# Binding an acidic edge of a CobQ/CobB/MinD/ParA domain

How does a small protein grip a surface crowded with carboxylates? Acidic side chains are comfortable in water, and covering them costs solvation that a partner must repay. At this site, on a CobQ/CobB/MinD/ParA nucleotide binding domain-containing protein from Actinomycetes, aspartate-rich loops flank a strand edge and a few hydrophobic side chains. All structures and binding effects here are computed, and none is a laboratory measurement.

Target sequence: MARVHAVCCQKGGVGKTTITVNLAAVVDQVLGGDDPSVLVVGTDPQRSMDWWASRVGDDIPFAYTETDSPSDLERLRDADFSHVFVDTPGSLENEHILRTVLKSADDAIVPITTEPLTFVPADTTITQVIEPLGVPYTVVVNLWDPRDGRVDLDDTLTFARKKNWPLANSVIRRYKIHSRAAAEGVVCTQYAKSRVALEAQQDILRLALELGYGRTR

Starting minibinder, 67 residues: MKLIEVNMKLILSLDGKLYDFDVNMIVPESTTDDEIVEAVESEMEGMTRRHRRIVKSVMRRVLRLFR

Modelled complex:
């Protein structure tokens, strides 16, 4: 049986697809092997996942598929993979797909940024969809640029704590290499060696390890 | 005889070579995943034996989601 991870955000601009594919990439790399151990499922072919799939680089480590069919999404746990990462729809119009994925998910990842416009949509998704379905979840701060200082980050952390969100200690920093890779369909395990590439990859790996992904047990 | 549609997209990369399959078939409901993979095998022409083996294996694994 697969461990199913739903990446949930009903607000654009939080980096949902980037987190999804980079987490999948580092988890597959940790597991190793000749065959992909991780499957990524796109559920919104009209948005960023469709664009990413059309530009996928030559050396992604995971298998990728697409479906928005409820019958397929109800069987995610039956997939013959160690992990399945699902990039859920980013629009309120497709909330039924999000609910179907969450019913098959072992946990959810809820990305936010330090922009307050991402907070209320995240809280709405958590309180109206994730928590009522009883799915464990973790909120993750993405796209933080430490060169801007810590005030916006600290304000974001304060808001998350007031909401009693389970918040990851790992923060994914804003790097140009992530943005360039997204434009080219490249995942972080494919980055050319550099200090910045290593730091960018470590943010993703640290999150995966914190969430317990890539364990063989 | 009951017929079903199989509509599956699969992307994977092996040794820097990208494989992109878009399988759209109408088959009897009793058709096995192996039979579907065999029907698509003509699209695997030119692959090494290792790549063909892995692609067929992964394709069977993903087909379980669509059945």
């Amino acid at each position: 049986m697969a461990r199913v991870h739903a990446v949930c955000c009903q607000k654009g601009g939080v980096g949902k697809t980037t987190i999804t594919v980079n987490l999948a990439a580092v988890v597959d790399q940790v597991l190793g092997g000749d065959d992909p151990s991780v499957l990524v499922v796109g559920t919104d072919p009209q948005r960023s996942m469709d664009w990413w799939a059309s530009r996928v680089g030559d050396d992604i480590p995971f298998a990728y598929t697409e479906t928005d069919s409820p019958s397929d999404l109800e069987r995610l746990r039956d997939a013959d993979f160690s992990h399945v990462f699902v990039d859920t729809p980013g629009s309120l119009e497709n909330e039924h797909i999000l609910r179907t994925v969450l019913k098959s998910a072992d946990d959810a990842i809820v990305p936010i940024t330090t922009e307050p416009l991402t907070f209320v949509p995240a809280d709405t998704t958590i309180t109206q969809v994730i928590e009522p379905l009883g799915v464990p979840y973790t909120v993750v701060v993405n796209l933080w640029d430490p060169r801007d200082g810590r005030v916006d980050l600290d304000d974001t952390l304060t808001f998350a704590r007031k909401k009693n969100w389970p918040l990851a200690n790992s923060v994914i920093r804003r790097y140009k290499i992530h943005s360039r890779a997204a434009a080219e369909g490249v995942v972080c395990t494919q980055y050319a060696k550099s200090r910045v590439a290593l730091e960018a990859q470590q943010d993703i790996l640290r999150l995966a390890l914190e969430l317990g992904y890539g364990r063989t047990r | 005889m009951k017929l079903i549609e199989v509509n599956m997209k699969l992307i994977l990369s092996l040794d820097g070579k990208l494989y992109d399959f878009d399988v759209n078939m109408i088959v009897p409901e009793s058709t096995t995943d192996d039979e579907i993979v065999e029907a698509v095998e003509s699209e695997m022409e030119g692959m090494t034996r290792r790549h063909r083996r892995i692609v067929k294996s992964v394709m069977r694994r993903v087909l379980r989601l669509f059945r």

The binder starts with its first strand along target Tyr64 and Thr65, and its second helix running from target Pro36 toward Leu76. Each trial makes substitutions in the best binder so far, the working design, and is compared with it.

## The helix tip and the strand edge

Trial 1 changes Arg64 to Pro, and predicted binding is improved. The arginine, near the end of the second helix, only grazes target Arg75, Asp78 and Asp80. Proline rests against Asp78, and binder Arg61 gains a main-chain hydrogen bond with Asp80, so the rigid ring may help seat the helix tip. This becomes the working design.

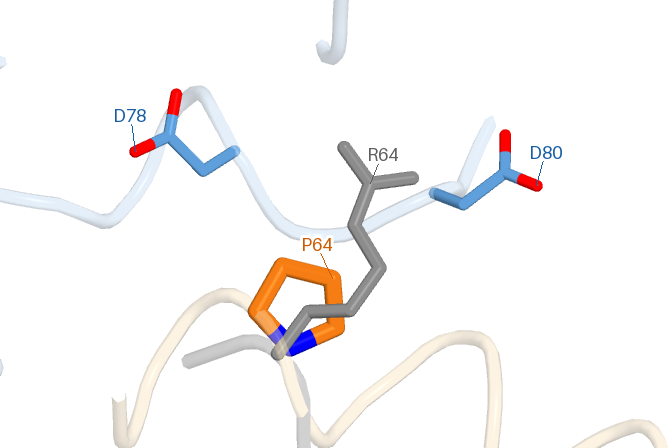
Arg64 to Pro beside target Asp78 and Asp80, with the old side chain gray, the new one orange and target residues blue. Only one of the repeated predictions is pictured each time, with dashes for its possible hydrogen bonds; the text follows the consensus of the predictions, so the two can differ.

In trial 2, Ile11 to Lys leaves predicted binding essentially unchanged. Both residues pair with the backbone of target Tyr64 and lie against that residue, and lysine adds a hydrogen bond to the target's Ala53 backbone. Binder Ser13 gains a bond to target Ile60 while binder Gly16 loses one to Asp59, so the changes may cancel. Isoleucine stays.

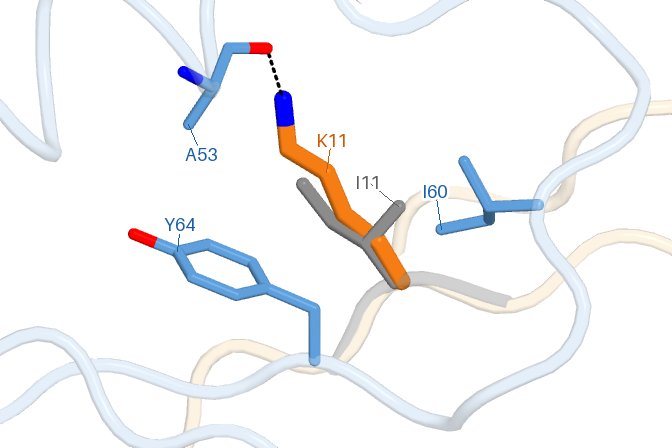
Ile11 to Lys with target Ala53, Ile60 and Tyr64.

Trial 3 combines Ile11 to Met with Phe66 to Trp and is computed to be strongly unfavorable. No reliable complex emerges. Phe66 normally sits against target Thr65, Thr67 and Asp72, where an indole might be too large, but the change on the strand could also be responsible.

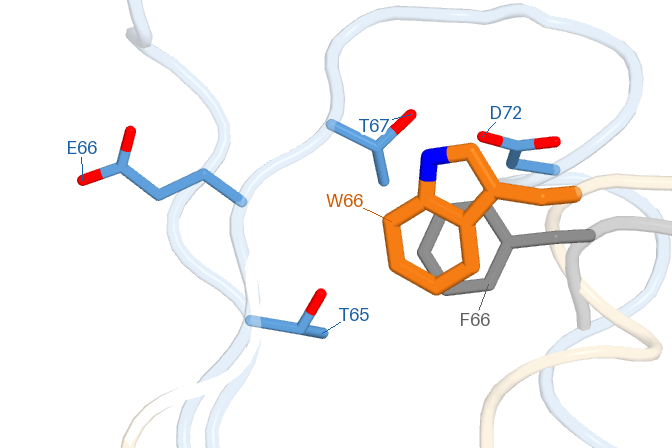
Phe66 to Trp near target Thr65, Thr67 and Asp72.

Leu10 to Tyr and Arg61 to Phe, in trial 4, make the design far less likely to bind, by the model. Its placement becomes uncertain. Leu10 hardly meets the target, whereas Arg61 forms a salt bridge with target Asp35 and hydrogen bonds to the backbone of Pro36 and Asp80. A phenyl ring cannot replace the guanidinium group, which makes that substitution the likelier culprit.

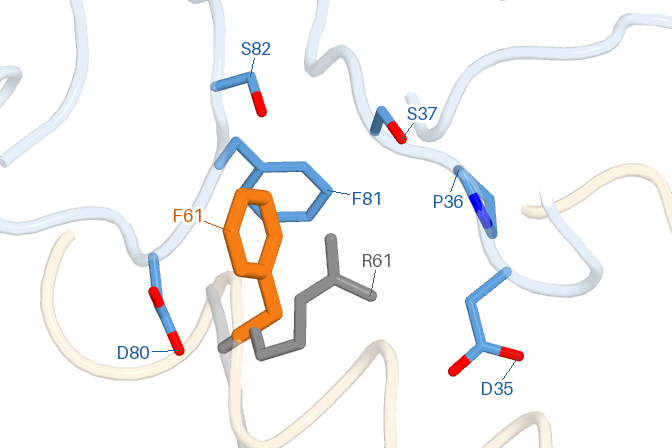
Arg61 to Phe, overlaid on the earlier pose, near target Asp35, Pro36, Asp80 and Phe81.

## The patch around target Leu76 and the binder's strands

Trial 5 changes Leu65 to Ile, and the predicted effect is positive. Both isomers contact target Asp72 and Leu76, but isoleucine trades Arg75 for Ala79, and binder Val62 now reaches target Leu39. Branching closer to the backbone seems to fit the helix more snugly into this hydrophobic patch. Ile65 is carried forward.

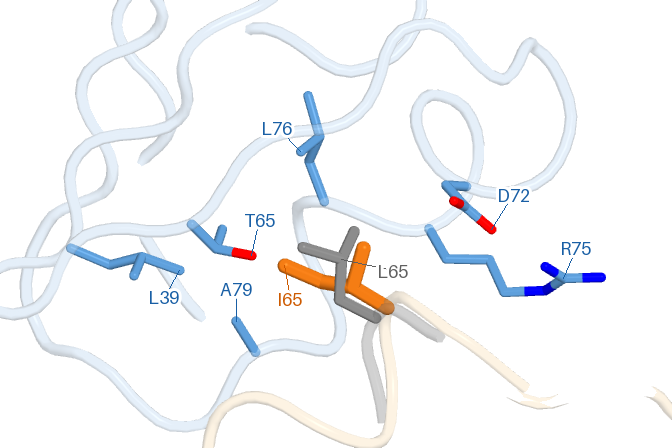
Leu65 to Ile among target Leu39, Asp72, Arg75, Leu76 and Ala79.

In trial 6, Ile65 to Ala with Phe66 to Trp is predicted to be severely damaging. The binder has no dependable position. Alanine would give up most of the contact with target Leu76 and Ala79, and tryptophan may crowd Thr65 and Thr67; either could explain the loss.

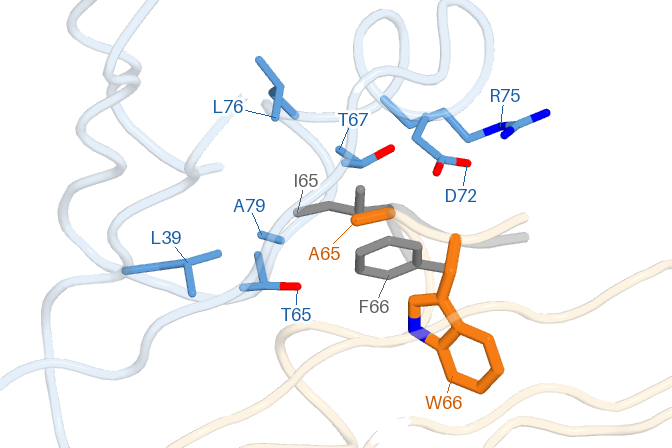
Ile65 to Ala and Phe66 to Trp, overlaid on the earlier pose, near target Thr65, Thr67, Leu76 and Ala79.

Lys17 to Val, in trial 7, is predicted to be tolerated, without clear gain. Neither side chain makes lasting contact with the target from this spot on the second strand, and the substitution is not kept.

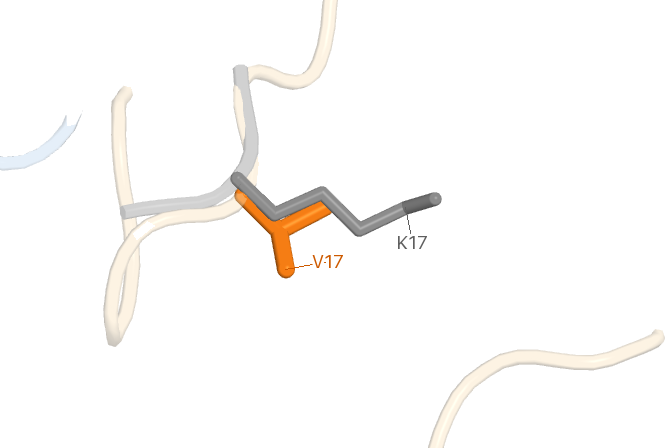
Lys17 to Val, with no target residue close enough to draw.

Trial 8 pairs Ile11 to Trp with Gly16 to Arg, and predicted binding is sharply reduced. No trustworthy arrangement remains to inspect. Ile11 lies on target Tyr64, and Gly16 sits in a loop skimming target Gly57 and Asp59. Glycine permits backbone angles that arginine adopts poorly, so the loop may be at fault, though the trial cannot separate the two.

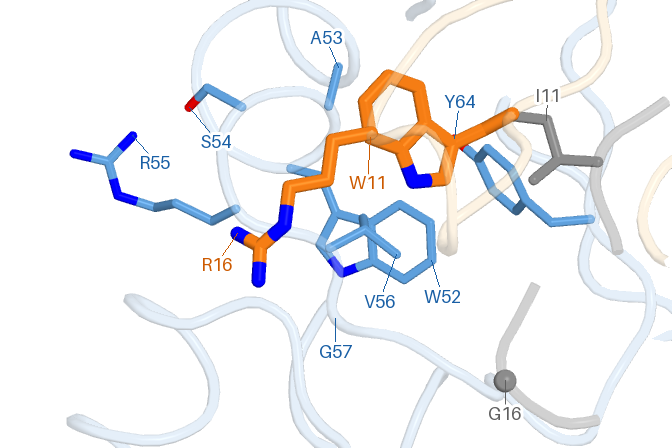
Ile11 to Trp and Gly16 to Arg near target Ala53, Gly57 and Tyr64.

With Lys9 to Pro in trial 9, predicted binding is about the same. Proline keeps the backbone hydrogen bond to target Thr65 and the contact with Glu66, and also touches Met49. The lysine's charge appears dispensable, but with no advantage to proline, Lys9 stays.

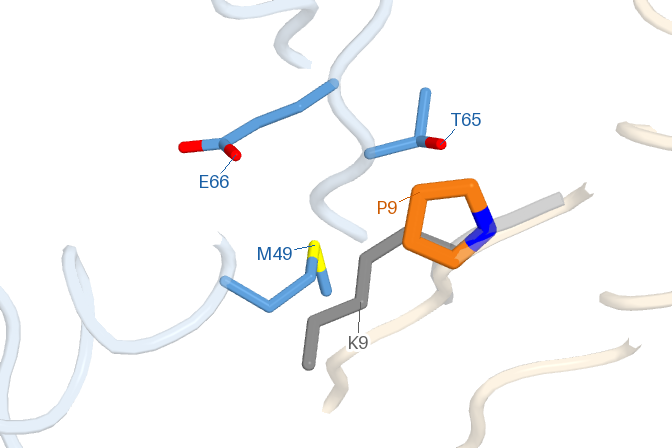
Lys9 to Pro beside target Met49, Thr65 and Glu66.

## The acidic loop and both faces of the contact

Trial 10 makes Met8 to Val, Ile54 to Glu, Ile65 to Val and Arg67 to Val, and the predicted effect is strongly negative. The model cannot settle on a complex. Met8 and Arg67 have little or no target contact, but Ile54 rests on target Asp35, where glutamate would bring like charges together. Valine at 65 would also offer target Leu76 less surface. Both explanations are inferences.

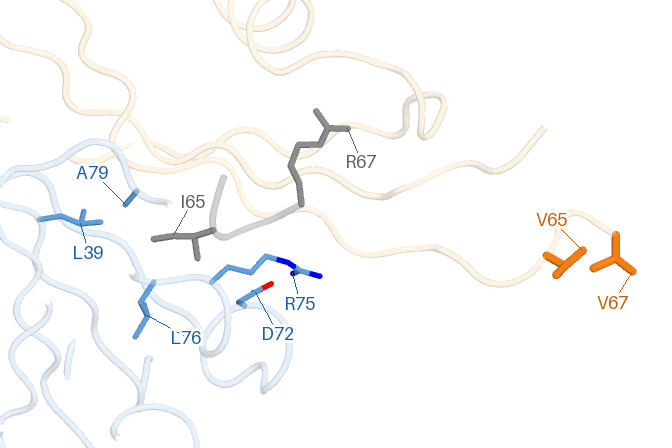
Ile65 to Val and Arg67 to Val, overlaid on the earlier pose, near target Asp72, Arg75, Leu76 and Ala79.

Lys9 to Ser and Leu12 to Ala, in trial 11, are together computed to be highly unfavorable. The docking becomes unreliable. Serine offers less surface to target Glu66 than lysine or proline. Leu12 only brushes target Phe62 and Ala63, so shortening it may instead weaken the binder's own fold.

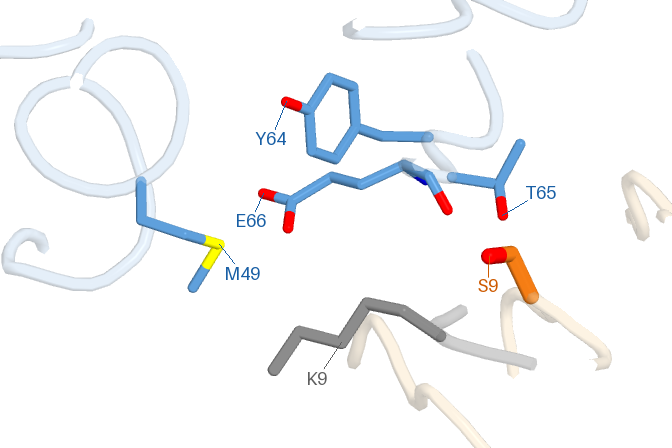
Lys9 to Ser, overlaid on the earlier pose, near target Tyr64, Thr65 and Glu66.

After Ile54 to Tyr and Phe66 to Tyr in trial 12, the design is much less likely to bind, by the model. No convincing placement is found. One substitution adds bulk against target Asp35, the other a hydroxyl near Thr65, Thr67 and Asp72. Either might disturb the seating of the helix.

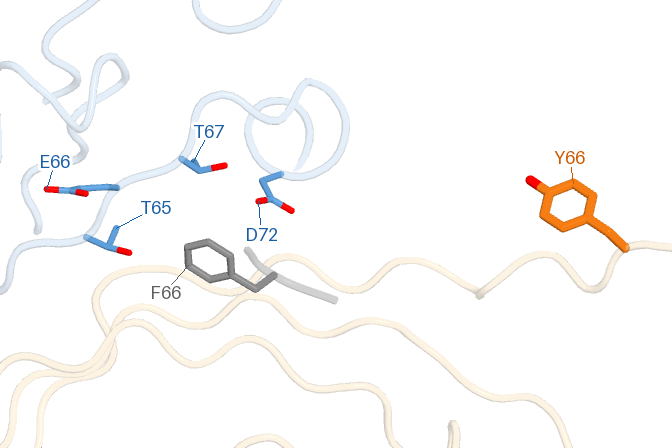
Phe66 to Tyr, overlaid on the earlier pose, near target Thr65, Thr67 and Asp72.

## The loop around target Ala53 and the binder's scaffold

Trial 13 brings together Ile11 to Lys, Lys17 to Val, Met44 to Phe and Val58 to Thr, and is predicted to be advantageous. Lys11 again bonds to the target's Ala53 backbone, Val17 grazes target Asp58, and Phe44 stays off the interface. Thr58 touches target Pro36 more lightly than valine does. Binder Leu18 now meets target Gly57, and binder Ile54 meets Asp34. The first two substitutions are neutral alone in earlier designs, so no single one can take the credit. All four enter the working design.

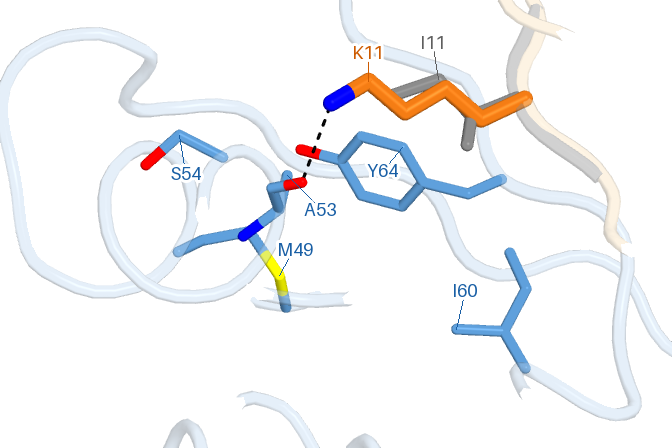
Ile11 to Lys with target Ala53, Ser54, Ile60 and Tyr64.

Trial 14 reverses one of them, Lys11 to Ile, and predicted binding is greatly reduced. The complex is no longer well defined. Isoleucine cannot make the side-chain hydrogen bond to target Ala53, yet it serves well enough in earlier designs. The need for lysine therefore seems to depend on the accompanying substitutions.

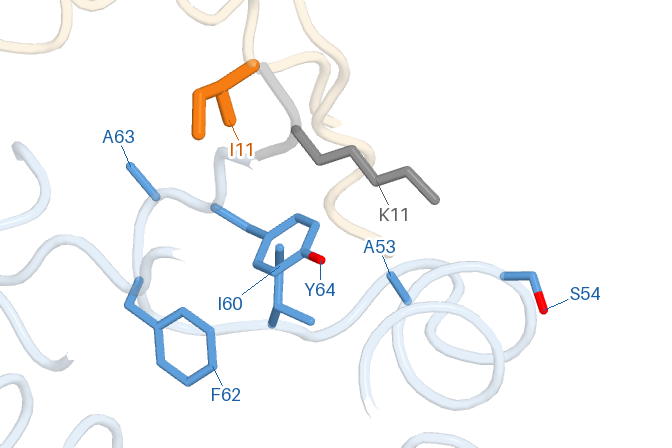
Lys11 to Ile, overlaid on the earlier pose, near target Ala53, Ile60 and Tyr64.

In trial 15, Ile26 to Thr with Ile36 to Val is computed to be favorable. Neither position, on the second strand and first helix respectively, has steady target contact before or after. Binder Ser13 gains a hydrogen bond to the backbone of target Gly57 as binder Leu18 leaves that residue. The contacts do not clearly explain the gain. Both substitutions are kept.

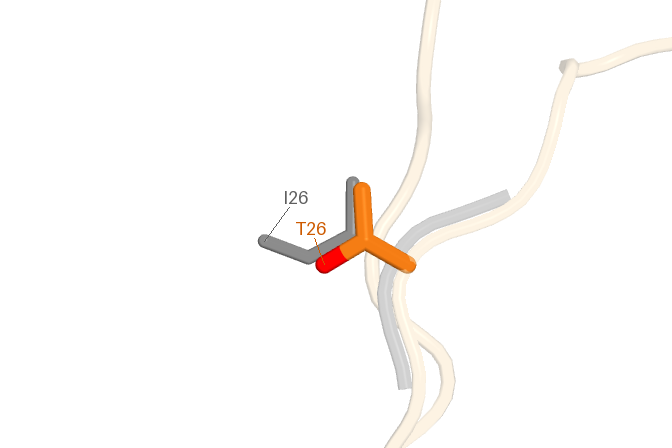
Ile26 to Thr, with no target residue near enough to show.

Trial 16 makes Lys9 to Tyr, Lys11 to Trp, Arg50 to Asn and Val62 to Leu, and the predicted effect is negative. The aromatics keep the strand's backbone bonds and add contacts, Tyr9 with target Tyr64 and Thr65, and Trp11 with Ile60. However, the bond to target Ala53 disappears, binder positions 50 and 53 lose their salt bridges to target Asp34, and Leu62 misses target Phe81. The added surface apparently does not repay these losses, and the working design stands.

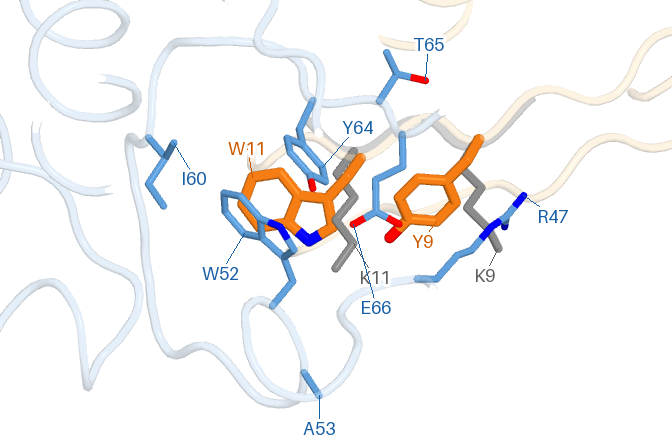
Lys9 to Tyr and Lys11 to Trp near target Ala53, Ile60, Tyr64 and Glu66.

## The whole interface

The best design overall comes from trial 15. It has a confidently modelled interface and is far more likely to bind than the start, by the model.

Final sequence: MKLIEVNMKLKLSLDGVLYDFDVNMTVPESTTDDEVVEAVESEFEGMTRRHRRIVKSTMRRVLPIFR

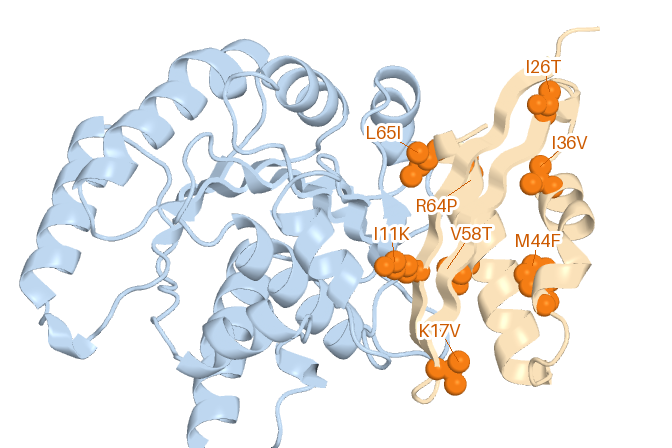
The final complex, with the target pale blue, the binder pale orange and side chains that differ from the start as orange spheres.

The predictions favor a binder strand whose positions 9 and 11 make backbone bonds to target Thr65 and Tyr64. In the final setting, position 11 does best with a lysine that reaches target Ala53, while binder Ser13 supplies a hydroxyl to the target's Gly57 loop.

On the helix, they favor binder Arg50 and Arg53 facing target Asp34 and Asp35, uncharged Ile54 alongside, and Arg61 bonding to the target backbone at Pro36 and Asp80. The tip is best served by a compact Pro64 and by hydrophobic Val62, Ile65 and Phe66, which cover target Leu39, Phe81, Leu76 and Thr65.

The changes to be wary of are removing those arginines, placing an acid at 54, shrinking 65 and enlarging 66, although each is tested only alongside other substitutions.